The target was a ricin B lectin domain-containing protein from Variovorax.

Target sequence: MPITDPGFIAPDAYFITPEQPFVIGQFGKPSLVLDVYGNNPAPNRQVIAYPPNDGPNQAWRFIPAGAPGWWYLQTTMTTGFVLTLATEQNVVVAPISKDEDQRKNQLWCLMPSEVLGYWFIQSKSVVSNELNAKVIGTSNAAAPTIPDPIAVVVDVDYANYTPLVWSFRPIPVTG

Starting minibinder sequence: RRAFFIHLSILLRAMGLDEEDAEDFLEKVRDIFREAEETGDGDRRKILKKIWRAYLKLLDKFER

All structures and binding effects described here were predicted by computer, not measured in a laboratory.

With L48->F, in the binder's third helix, predicted binding came out about equal to the baseline, the starting design. Leucine had rested against the target's Y158, and the larger phenylalanine also reached E114. The site evidently had room for a ring but did not reward it, so L48 stayed.

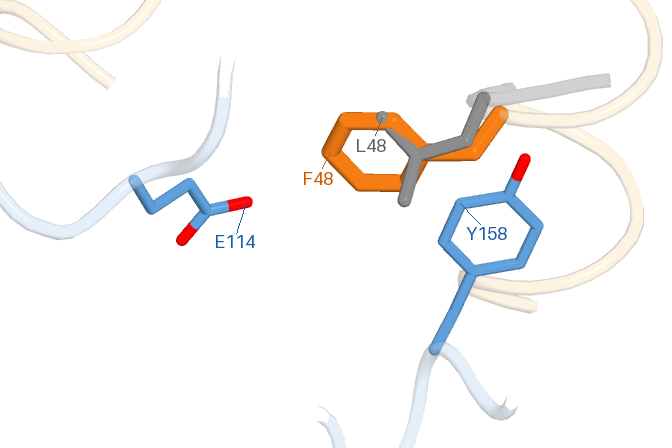
L48->F near the target's E114 and Y158, with the old side chain gray, the new one orange and target residues blue. Only one of the repeated predictions is pictured each time, with dashes for its possible hydrogen bonds; the text goes by what most predictions agree on, which may be fewer bonds.

Modelled binding by the R53->K mutant resembled that of the baseline. This third-helix arginine had only grazed the target's E130 and L131, and lysine kept the positive charge but made no lasting contact. There was probably little to lose, and R53 was retained.

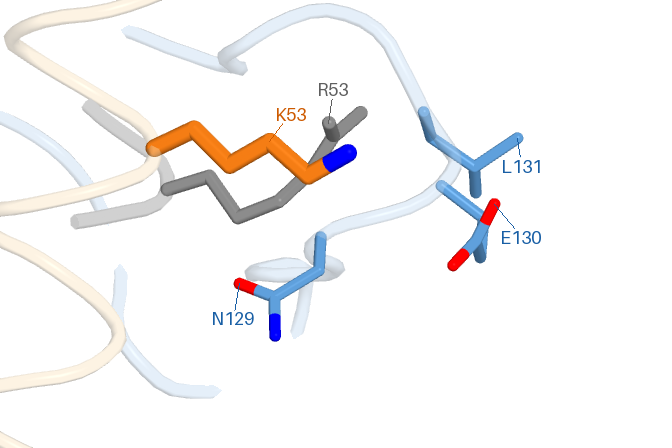
R53->K near the target's N129, E130 and L131.

L11->N, in the first helix, left the design a weaker predicted binder. Leucine had nestled against the target's L110, P112 and W119. The mutant could not be placed reliably, but a polar amide would presumably shed water on this greasy patch without compensating hydrogen bonds. L11 stayed.

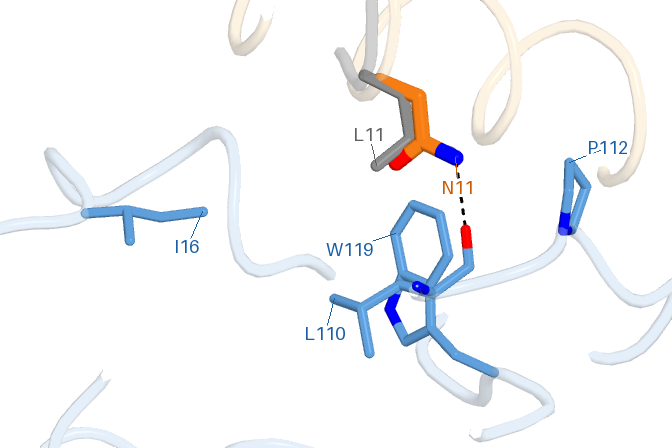
L11->N with the target's I16, L110, P112 and W119.

The next mutation was L59->I, and the predicted hold on the target loosened. Late in the third helix, leucine had lain against the target's W70 and C109; the mutant's position was uncertain. Isoleucine is similarly hydrophobic but branches nearer the backbone, so shape or helix stability may have mattered. It was not kept.

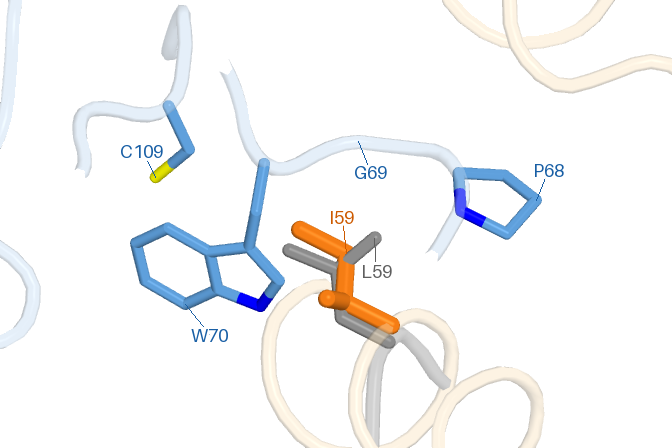
L59->I with the target's P68, G69, W70 and C109.

With R13->Y, computed binding was about level with the baseline. This first-helix arginine had brushed the target's P11 and D12, while tyrosine brushed Y14 and F15 instead. Neither engaged firmly, which suggested a peripheral position, and R13 remained.

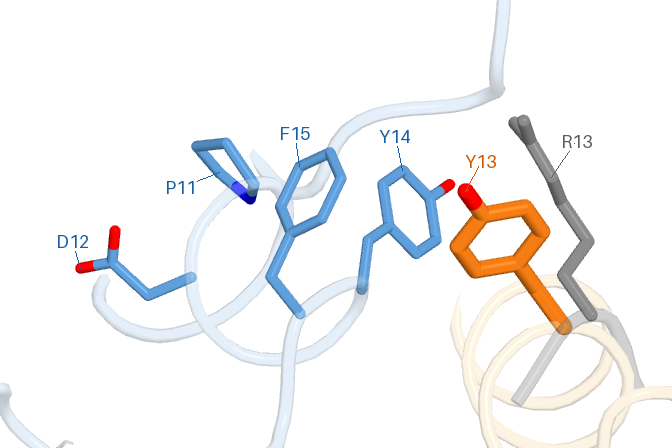
R13->Y near the target's P11, D12, Y14 and F15.

Predicted binding by the F4->N mutant trailed the baseline by a wide margin. Near the start of the first helix, phenylalanine had covered the target's P112 and S113. No dependable arrangement emerged for the mutant, which was discarded. A small polar side chain was probably a poor partner for the nonpolar proline ring.

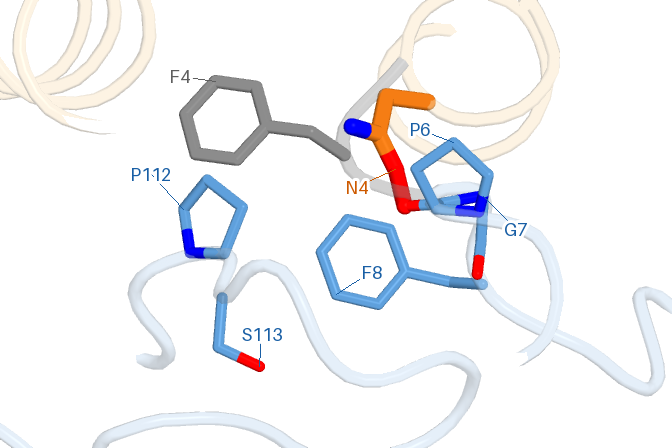
F4->N with the target's P6, G7, F8, P112 and S113.

L59->E made the design a far weaker binder in the prediction, again without a trustworthy placement. Glutamate would bring a charge to where leucine had met the target's W70 and C109. Taken with the isoleucine mutant, this suggested that the site needed both nonpolar character and a suitable shape. L59 stayed.

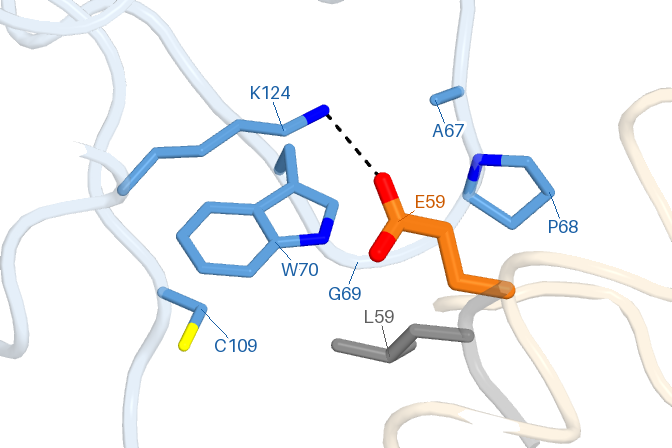
L59->E with the target's A67, P68, G69, W70, C109 and K124.

After W52->G, the modelled hold was much looser. From the middle of the third helix, tryptophan had spread across the target's M111, F120, Q122, A133, V135 and V156. The mutant's placement was doubtful, but glycine has no side chain to fill that space and also tends to destabilize helices. It was dropped.

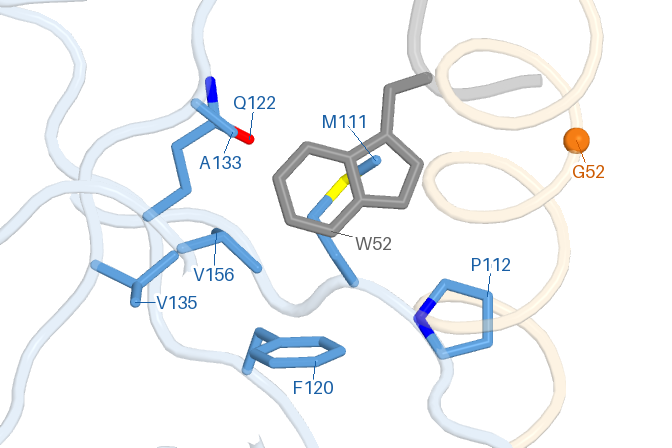
W52->G laid onto the earlier design's pose, with the target's M111, P112, F120, Q122, A133, V135 and V156.

With L8->K, predicted binding fell below the baseline. This first-helix leucine had leaned on the target's P112, and the model could not settle where the lysine mutant sat. A charged, flexible side chain likely made a poorer cover for the proline, and L8 was retained.

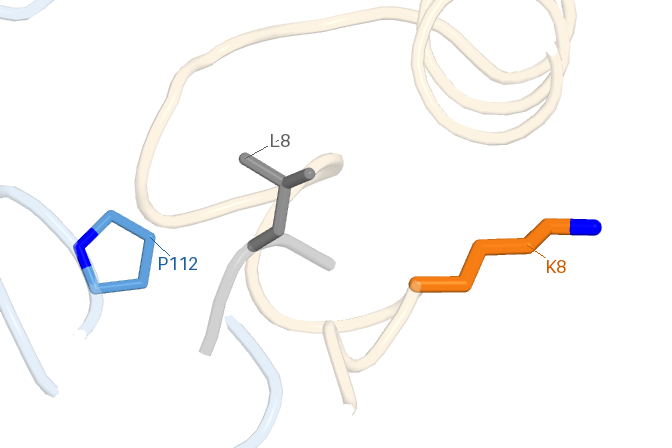
L8->K laid onto the earlier design's pose, with the target's P112.

Computed binding by the F4->I mutant surpassed that of the baseline. Isoleucine kept phenylalanine's contacts with the target's P112 and S113 and added E114. Elsewhere, the binder's A3 met the target's E114, K49 met Y158, and L56 met M111. Given the asparagine result, position 4 seemed to need a hydrophobic side chain but not a ring, and the more compact one may have let the binder settle better. This mutant became the baseline.

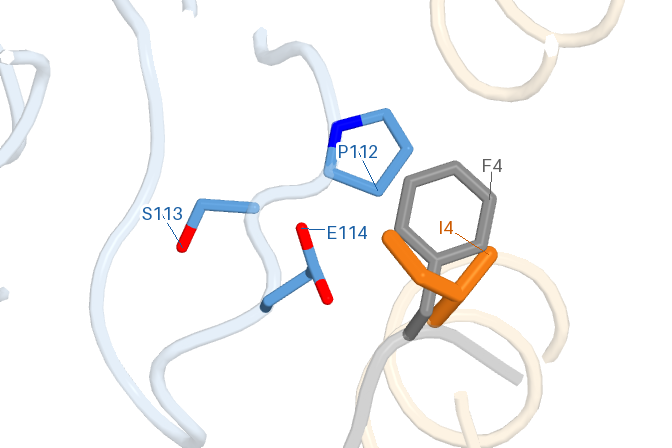
F4->I with the target's P112, S113 and E114.

H7->L left the new baseline a much weaker predicted binder. In the first helix, histidine had touched the target's P112, S113, L116 and W119 and hydrogen-bonded to the backbone of S113 and G117. Leucine still reached P112, L116 and W119, but its side chain could not form those bonds. Their loss was the likeliest cause, although contacts elsewhere also shifted. H7 stayed.

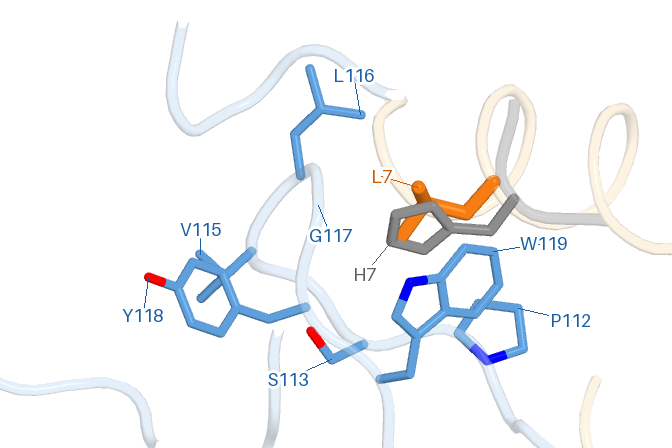
H7->L with the target's P112, S113 and V115 through W119.

The mutation R45->E made the predicted hold neither tighter nor looser. From the third helix, arginine and glutamate both lay against the target's Y158. Since reversing the charge mattered so little, the contact probably relied on the carbon stem that they share. R45 was kept.

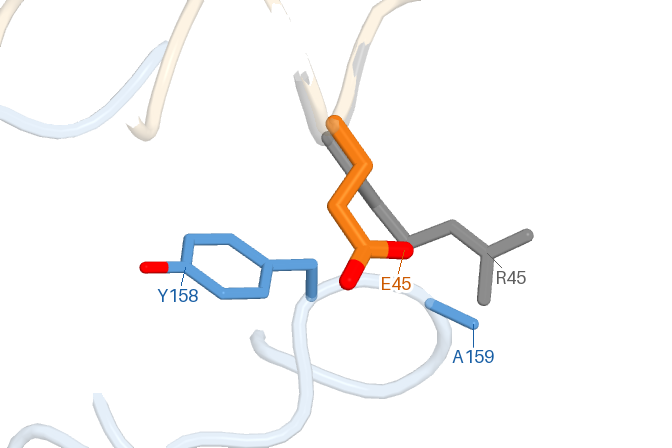
R45->E near the target's Y158 and A159.

With K49->R, also in the third helix, modelled binding roughly matched the baseline. Lysine had rested on the target's L131 and Y158, whereas arginine only skimmed E130 and Y158. The lysine's contacts apparently contributed little, and the mutation was not carried forward.

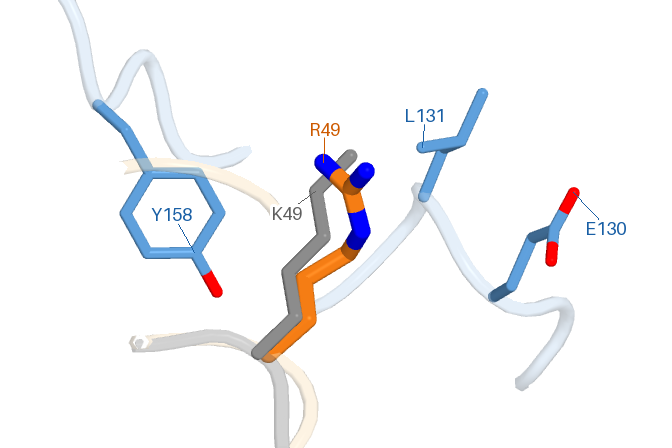
K49->R near the target's E130, L131 and Y158.

Predicted binding by the I10->V mutant was similar to the baseline's. This first-helix isoleucine had touched the target's P11, F15 and W119; the shorter valine kept P11 and W119 and traded F15 for A13. Either branched hydrophobic residue seemed adequate, and I10 remained.

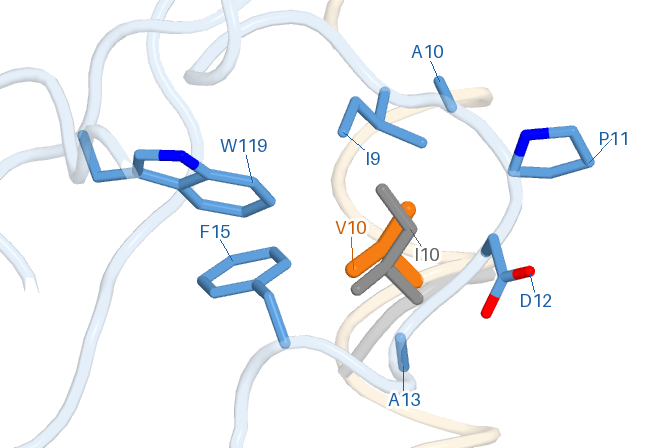
I10->V with the target's I9 through A13, F15 and W119.

W52->H made the design a far stronger predicted binder. In the baseline, tryptophan had contacted the target's M111, F120, A133, V135 and Y158. Histidine gave up A133 and V135, kept the others, and added P112, hydrogen-bonding to both the P112 backbone and Y158. The binder's L11 also gained contact with the target's M111, L48 with F120, and R45 with A159, while R44 lost its packing against E114. Unlike glycine, histidine still supplied a ring, and its smaller size and polar nitrogens plausibly allowed a better fit. This mutant became the baseline.

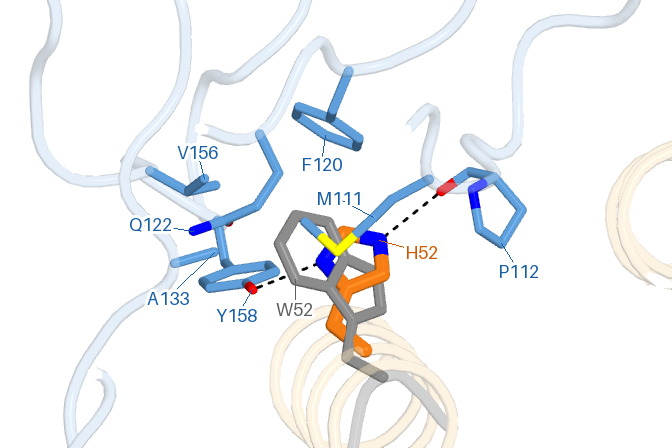
W52->H with the target's M111, P112, F120, Q122, A133, V156 and Y158.

With M15->D, the computed hold was looser. This first-helix methionine had lain against the target's P68, whereas aspartate hydrogen-bonded to the backbone of G69. The new bond apparently did not repay the lost nonpolar contact and the cost of drawing a charge out of water. M15 stayed.

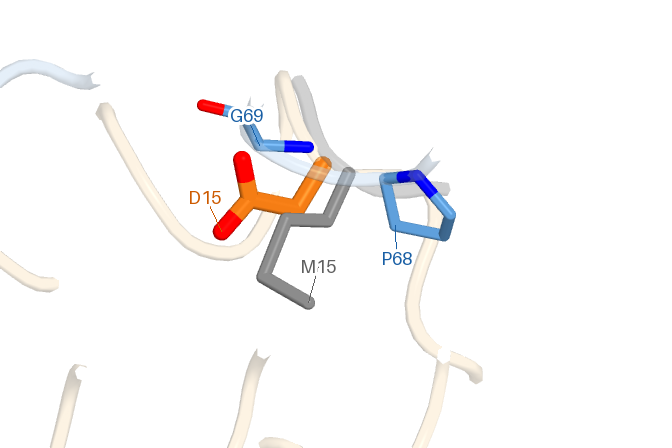
M15->D with the target's P68 and G69.

The best design overall carried F4->I and W52->H. It was predicted to bind far better than the starting design, and its interface was modelled with confidence.

Final sequence: RRAIFIHLSILLRAMGLDEEDAEDFLEKVRDIFREAEETGDGDRRKILKKIHRAYLKLLDKFER

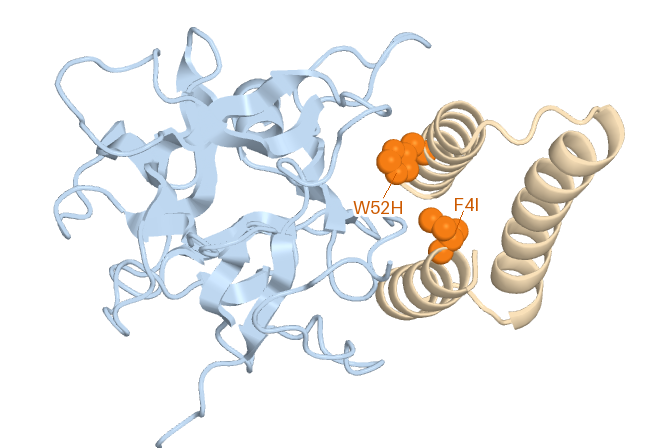
The final complex, with the target pale blue, the binder pale orange and the side chains that differ from the start shown as orange spheres.

The predictions favored a binder whose first and third helices gripped the target's stretch from C109 to F120 with nonpolar side chains and well-placed histidines. The binder's H7 hydrogen-bonded to the backbone of the target's S113 and G117, and H52 to the P112 backbone and Y158. Around them, the preferred hydrophobic residues were I4 and L8 on the target's P112, L11 on L110, M111 and W119, M15 on P68, and L59 on W70 and C109. Binder positions 10, 13, 45, 48, 49 and 53 tolerated the substitution tried at each, without clear gain.

The models argued against asparagine at binder positions 4 and 11, charged residues at 8, 15 and 59, and even isoleucine at 59. They also disfavored replacing H7 with a purely nonpolar side chain or emptying position 52. At positions 4 and 52, fit and chemistry appeared to count for more than bulk.